# Reading an antibody's grip on a phage connector protein, one replacement at a time

On this target, one arginine was met by aromatic side chains from both chains of the antibody, and much of the interface gathered around it. The target was a phage gp6-like head-tail connector protein from Erysipelotrichaceae, a helical protein whose modelled site mixed charged residues with tyrosines and small hydrophobic patches. The binder was an antibody Fv, made of a VH and a VL domain.

Target sequence: MDKILEKVKVALRIKNSTAYDDEIETYIRACLYDLDRLNIVYEPDDPEDEIITCIICYVKSKFGSGNESYKESMKAAYRDLRMAIFLDKSHRW

Starting design: VH: QVQLQQSGPEVVKPGASVKMSCKASGYNFDVSFMHWVRQKPGQGLDWIGYIFVDLGYTDYDEKFKGKATLTSDTSTSTAYMELSSLRSEDTAVYYCARQDYEGPYAKDDDYWGQGTLVTVSS VL: DIVMTQSPDSLAVSLGERVTMNCKSSQSLISKNVKKNKLAWYQQKPGQSPKLLIYWASTRASGVPDRFSGSGSGTDFTLTISSVQAEDVAVYYCQQYYNLYTFGGGTKLEIK

Numbering ran sequentially along each chain. The arginine was the target's Arg37, touched by VH Phe33, VH Tyr50 and VL Tyr101. Nearby, VH Asp54 paired with the target's Lys62 and Lys75, while VL Lys38 paired with its Asp36. Structures and outcomes alike were computed from modelled interfaces; nothing here was measured by experiment. Each mutant was compared with the current lead, which at first was the starting design.

## 1. VH N28T

With N28T in CDR-H1, the binder was predicted to rank below the current lead, which stayed in place. Asn28 had made only marginal contact with the target's Thr26 and Tyr27, and Thr28 kept just a trace of the Thr26 contact. Elsewhere, VL Tyr101 gained a hydrogen bond to the target's Tyr33. These small shifts do not explain the decline.

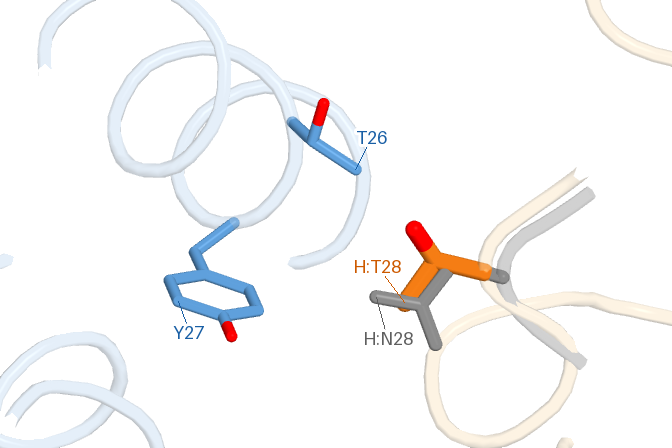
VH N28T, with the old side chain in gray, the new one in orange and the target's Thr26 and Tyr27 in blue. Dashes in these pictures mark polar contacts in a single prediction; the text counts only contacts that most of the models share.

## 2. VH Y105S

When Y105S was made in CDR-H3, predicted binding to the target stayed about where it was, and the lead was kept. Tyr105 had hydrogen-bonded to the backbone of the target's Met1 and Pro44 and had lain against Met1, Arg29 and Leu32. Ser105 held no lasting contact. VH Pro104 gained contact with the target's Ala30, which may have offset part of the loss.

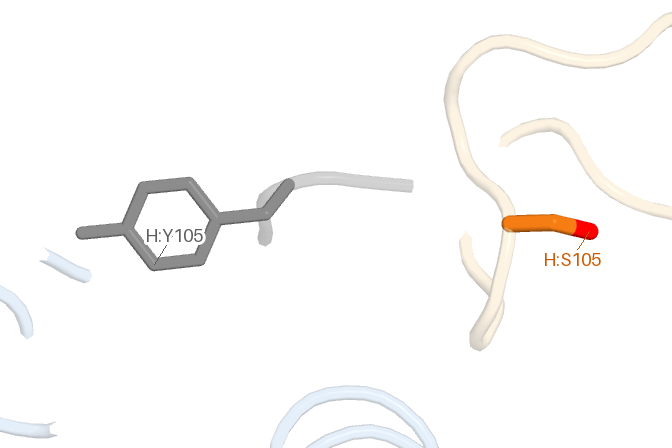
VH Y105S, with the old binder laid onto the new pose and no target residue close enough to be drawn.

## 3. VL N33Y

One would have expected the N33Y mutant to bind the target far more weakly than the current lead, which therefore remained. In CDR-L1, Asn33 had hydrogen-bonded to the target's Asp36 and to the backbone of Ile40, and had touched Tyr42. The model gave no trustworthy placement for Tyr33, so its contacts cannot be read. Tyrosine's much larger side chain was probably a poor substitute for the compact amide.

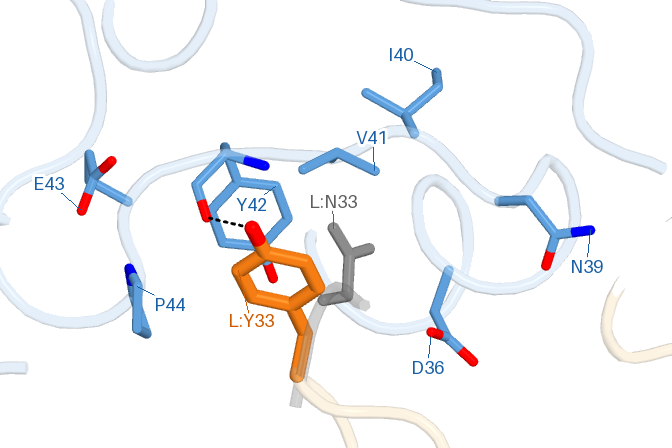
VL N33Y, with the target's Asp36, Asn39, Ile40, Val41, Tyr42, Glu43 and Pro44.

## 4. VH D54N/K107E

Judged against the current lead, the D54N/K107E mutant's predicted hold on the target was far looser, and it was set aside. In CDR-H2, Asp54 had formed salt bridges with the target's Lys62 and Lys75 and a hydrogen bond to Tyr58. In CDR-H3, Lys107 had sat near Arg29, a like charge. The complex was not modelled reliably. Asparagine lacks the negative charge that suited the two lysines, a likely handicap, but the pair was tested together and the blame cannot be divided.

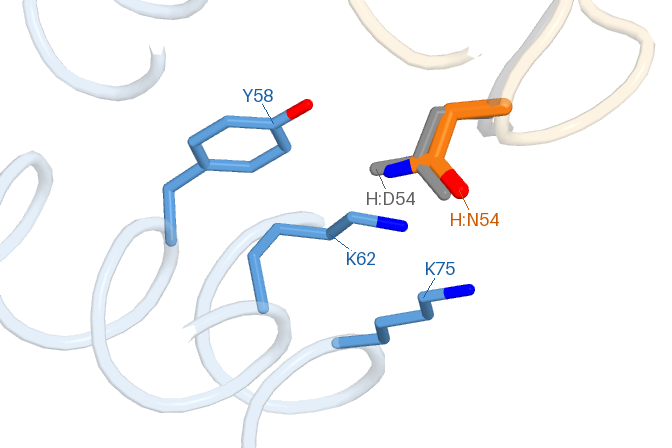
VH D54N, with the mutant laid onto the earlier design's pose beside the target's Tyr58, Lys62 and Lys75.

## 5. VH V31I

Predicted binding by the V31I mutant trailed that of the current lead, which was retained. In CDR-H1, Val31 had nestled against the target's Tyr27, Ala30 and the carbon chain of Lys62. Ile31 kept only Ala30, although VL Tyr98 gained contact with Trp93. The slightly larger side chain probably fitted this spot less well, despite being just as hydrophobic.

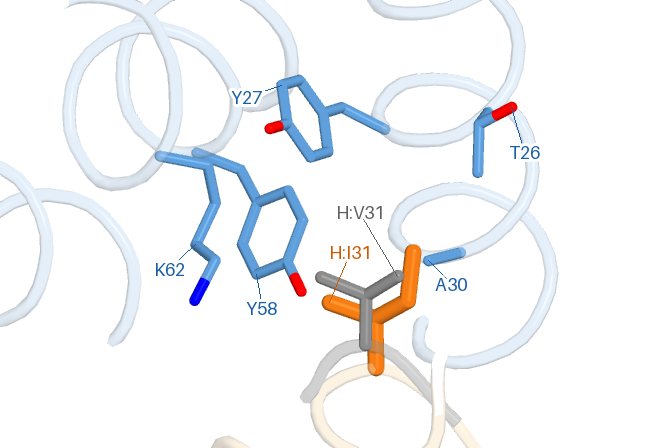
VH V31I, with the target's Thr26, Tyr27, Ala30, Tyr58 and Lys62.

## 6. VH Y105W

In the Y105W mutant, recognition of the target was predicted to be poorer than in the current lead, which stood. Trp105 kept contact with the target's Met1 and Leu32 and reached Ile4, but lost Arg29 and the hydrogen bonds to the backbone of Met1 and Pro44. Those bonds alone are a weak explanation, since Y105S had lost them without a predicted cost. The bulk of the indole is a likelier culprit.

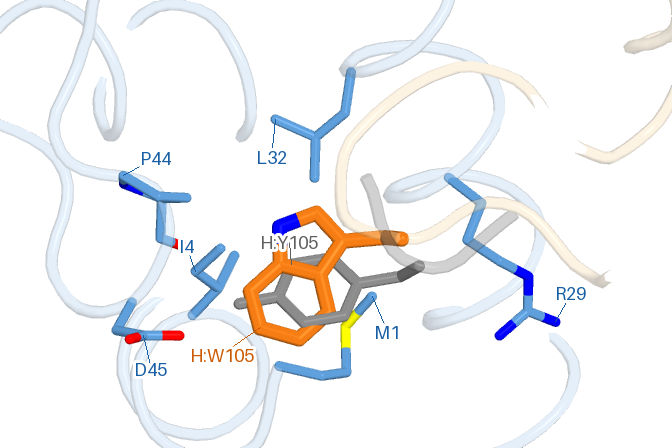
VH Y105W, with the target's Met1, Ile4, Arg29, Leu32, Pro44 and Asp45.

## 7. VH F52N/VL K38Y

With F52N in VH and K38Y in VL, the binder was predicted to rank far below the current lead, which was kept. In CDR-H2, Phe52 had rested against the target's Asp34 and Tyr58. In CDR-L1, Lys38 had formed a salt bridge with Asp36 and hydrogen bonds to that residue's backbone and to Asn39. Neither new side chain could be placed reliably. One replacement removed an aromatic ring and the other a positive charge; either could have done the harm.

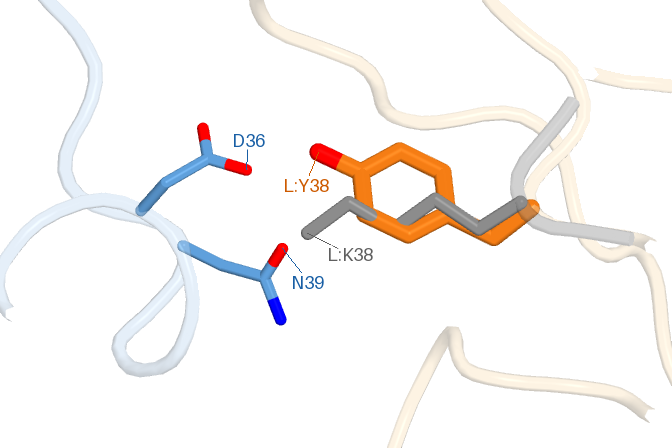
VL K38Y, with the mutant laid onto the earlier design's pose beside the target's Asp36 and Asn39.

## 8. VL Y101N

When Y101N was made in CDR-L3, predicted binding to the target went up, and this mutant became the current lead. Tyr101 had hydrogen-bonded to the target's Arg37, whereas Asn101 made no lasting contact. VH Phe33 and Phe52 both gained contact with Ala30, while Phe33 let go of Arg37 and VH Glu102 lost its hydrogen bond to Tyr33. Perhaps the smaller side chain gave the neighbouring aromatic residues room to resettle.

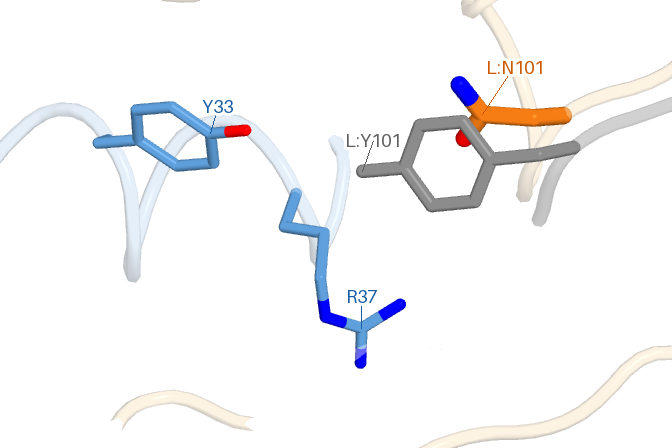
VL Y101N, with the target's Tyr33 and Arg37.

## 9. VH Y105F

One would have expected the Y105F mutant to bind the target about as tightly as the current lead, which did not change. Phe105 held no lasting contact with the target. Around it, VH Gln99 exchanged a backbone hydrogen bond to the target's Tyr33 for one from its side chain, VH Tyr101 met Thr26, and VH His35 lost its bond to Tyr33. The tyrosine's hydroxyl was apparently dispensable here.

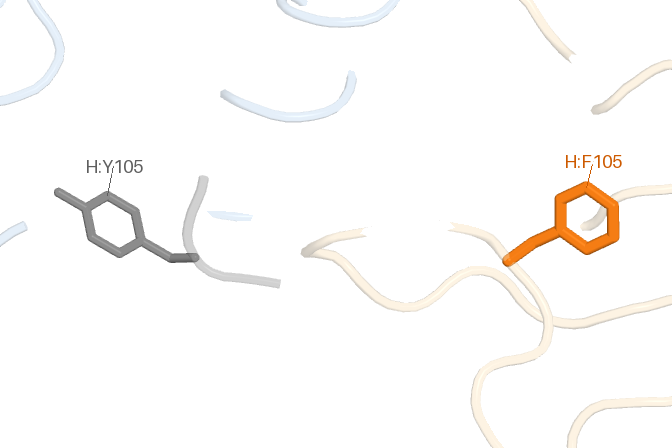
VH Y105F, with the old binder laid onto the new pose and no target residue close enough to be drawn.

## 10. VH F33I

Judged against the current lead, the F33I mutant's predicted hold on the target was far looser, so the lead remained. In CDR-H1, Phe33 had lain against the target's Ala30, Tyr33 and Asp34. With Ile33 the binder was modelled in a different pose, where this residue only grazed Leu38. Isoleucine is hydrophobic but not aromatic, and the missing ring may be what mattered.

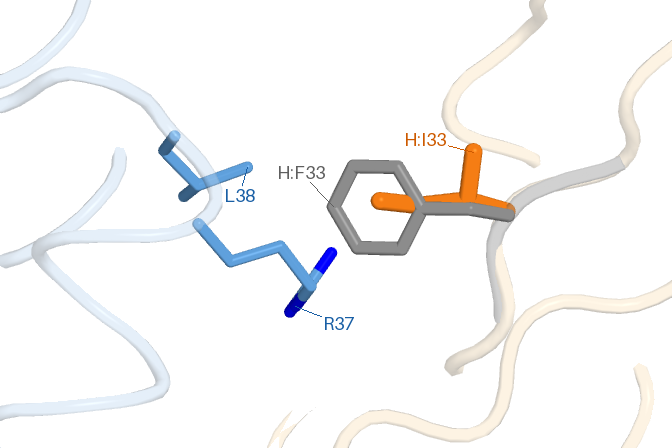
VH F33I, with the old binder laid onto the new pose beside the target's Arg37 and Leu38.

## 11. VH F33L

Predicted binding by the F33L mutant trailed far behind that of the current lead, which was again kept. The modelled pose shifted once more, and Leu33 now rested against the target's Leu38 instead of Ala30, Tyr33 and Asp34. As with isoleucine, a greasy side chain without a ring seemed unable to stand in for phenylalanine.

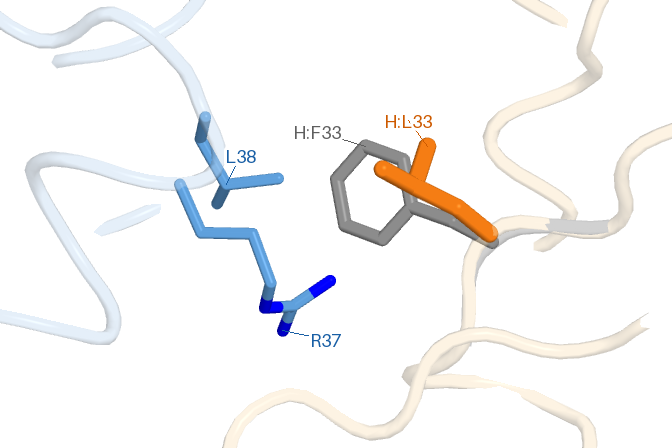
VH F33L, with the old binder laid onto the new pose beside the target's Arg37 and Leu38.

## 12. VH Q99W/E102Q

In the Q99W/E102Q mutant, recognition of the target was predicted to be improved over the current lead, and this CDR-H3 pair was carried forward. Trp99 kept the backbone hydrogen bond to the target's Tyr33, and Gln102 still lay against that tyrosine. VH Phe33 regained Arg37, and VL Lys38 gained hydrogen bonds to Asn39 and the backbone of Asp36, while contacts with Ala30 were lost. The two replacements' own contacts hardly changed, so they neither explain the gain nor show which one earned it.

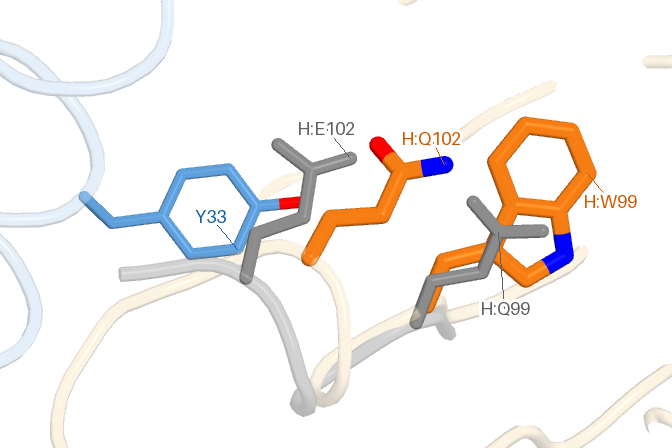
VH Q99W and E102Q, with the target's Tyr33.

## 13. VH Q102Y

With Q102Y, the binder was predicted to rank below the current lead, which held. Tyr102 still touched the target's Tyr33, but the backbone bond from VH Trp99 to Tyr33 disappeared, as did VL Lys38's hydrogen bonds to Asn39 and the backbone of Asp36. VH Pro104 and Tyr105 gained contacts with Pro44 and Ile4. The larger ring may have disturbed its surroundings more than it helped.

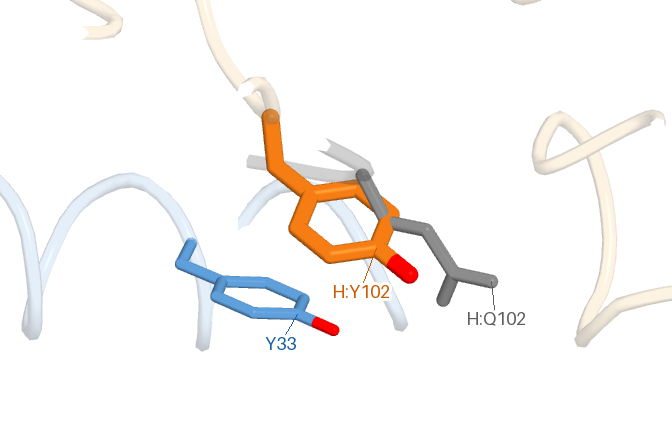
VH Q102Y, with the target's Tyr33.

## 14. VH F52V

When F52V was made in CDR-H2, predicted binding to the target went down, and the lead was unchanged. Phe52 had covered the target's Asp34 and Tyr58; Val52 touched Arg37 instead. VH Phe33 also lost Asp34, and VH Asp54 lost its packing against Tyr58. Valine is smaller and has no ring, so it probably filled this place less completely.

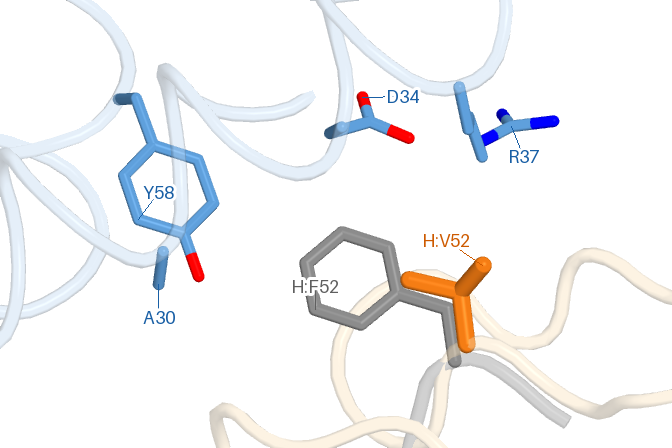
VH F52V, with the target's Ala30, Asp34, Arg37 and Tyr58.

## 15. VH Y105R

One would have expected the Y105R mutant to bind the target about as tightly as the current lead, which stayed. Arg105 formed salt bridges with the target's Asp2 and Glu25 and kept contact with Arg29 and Leu32. It gave up Met1 and the backbone bonds, and VL Asn33 lost its bond to Asp36. The new charge pairs may have roughly paid for what was lost.

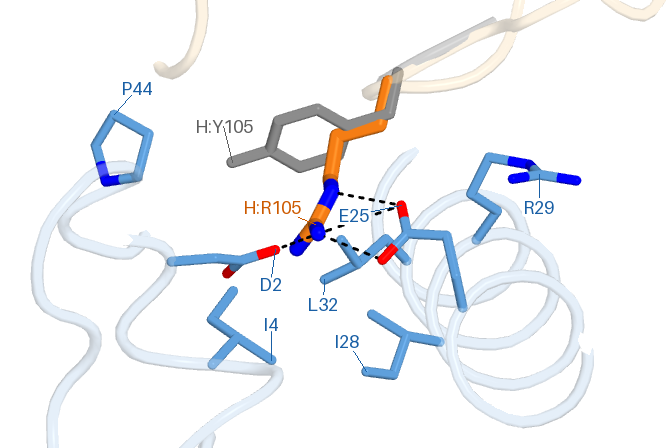
VH Y105R, with the target's Asp2, Ile4, Glu25, Ile28, Arg29, Leu32 and Pro44.

## 16. VH Y57E

Judged against the current lead, the Y57E mutant's predicted hold on the target was firmer, and it became the new lead. In CDR-H2, Tyr57 had rested against the target's Arg37. Glu57 formed salt bridges with Arg37, Arg79 and Arg82, although it also sat near the like-charged Asp34. VH Trp99 and VL Lys38 lost hydrogen bonds. A negative charge among three arginines is a plausible source of the gain.

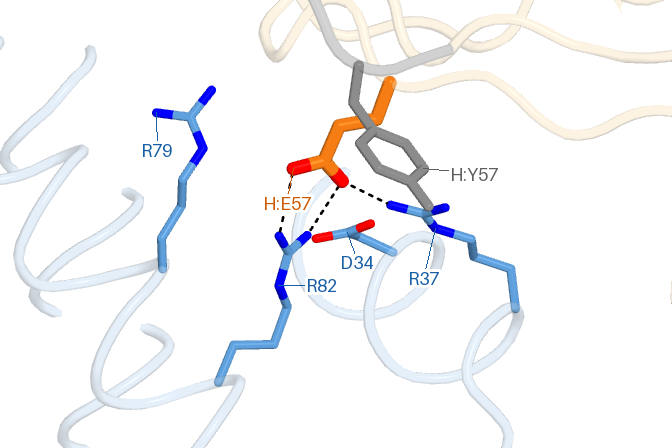
VH Y57E, with the target's Asp34, Arg37, Arg79 and Arg82.

## 17. VH D54R/K107H

Predicted binding by the D54R/K107H mutant trailed far behind that of the current lead, which was kept. Asp54 had paired with the target's Lys62 and Lys75, and Lys107 with Glu25. Neither new side chain was placed reliably. Arginine at 54 would bring positive charge towards two lysines, a probable source of repulsion, but the effect of K107H was not isolated.

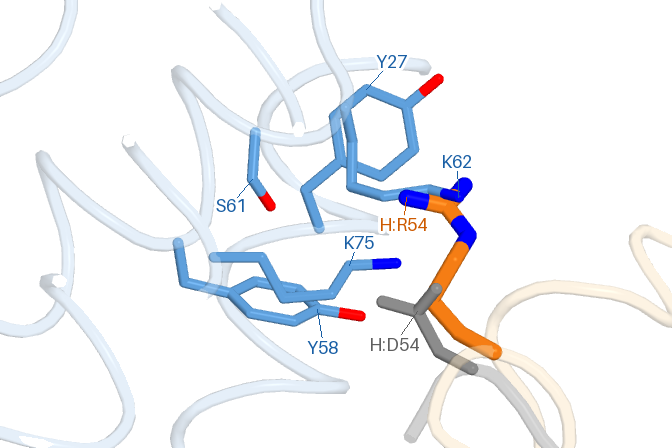
VH D54R, with the mutant laid onto the earlier design's pose beside the target's Tyr27, Tyr58, Ser61, Lys62 and Lys75.

## The resulting design

The overall best was the mutant from trial 16, combining VL Y101N with VH Q99W, E102Q and Y57E. It was predicted to bind far better than the starting design, with a confidently modelled interface.

Final design: VH: QVQLQQSGPEVVKPGASVKMSCKASGYNFDVSFMHWVRQKPGQGLDWIGYIFVDLGETDYDEKFKGKATLTSDTSTSTAYMELSSLRSEDTAVYYCARWDYQGPYAKDDDYWGQGTLVTVSS VL: DIVMTQSPDSLAVSLGERVTMNCKSSQSLISKNVKKNKLAWYQQKPGQSPKLLIYWASTRASGVPDRFSGSGSGTDFTLTISSVQAEDVAVYYCQQYYNLNTFGGGTKLEIK

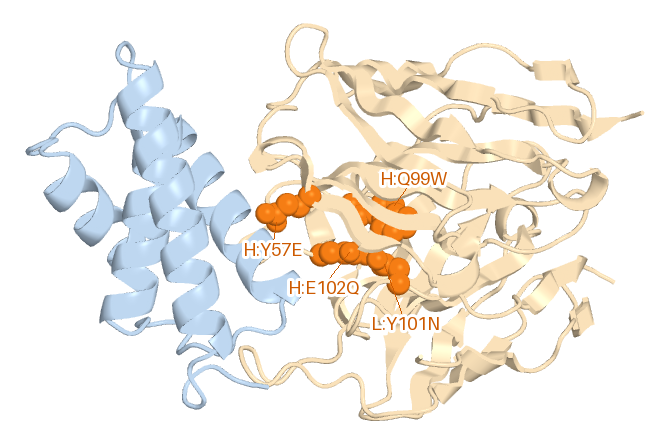
The whole final complex, with the target in pale blue, the binder in pale orange and the side chains that differ from the start as orange spheres.

## What this target wants from a binder

The predictions favored an aromatic core facing the target's Tyr33, Asp34, Arg37 and Tyr58. VH position 33 called for phenylalanine, since isoleucine and leucine both went with a changed pose. Position 52 also favored phenylalanine: valine was worse, and asparagine failed in a pair.

Charge had to complement the surface. Glutamate at VH 57 suited the cluster of Arg37, Arg79 and Arg82. Aspartate at VH 54 faced Lys62 and Lys75 and looks worth keeping, though both replacements there came with a change at 107. Lysine at VL 38, opposite Asp36, deserves the same cautious respect, having been tested only alongside F52N.

Size mattered where space seemed tight. The predictions favored valine over isoleucine at VH 31, asparagine over tyrosine at VL 33 and VL 101, and glutamine over tyrosine at VH 102. Tryptophan at VH 99 and glutamine at VH 102 helped as a pair, with their separate shares unknown. Asparagine at VH 28 was better left alone, for reasons the contacts did not show.

VH 105 was the forgiving position: serine, phenylalanine and arginine all matched tyrosine, and only tryptophan was worse. What to avoid, then, is losing the rings at VH 33 and 52, adding bulk at the tight positions, and placing positive charge near the target's lysines.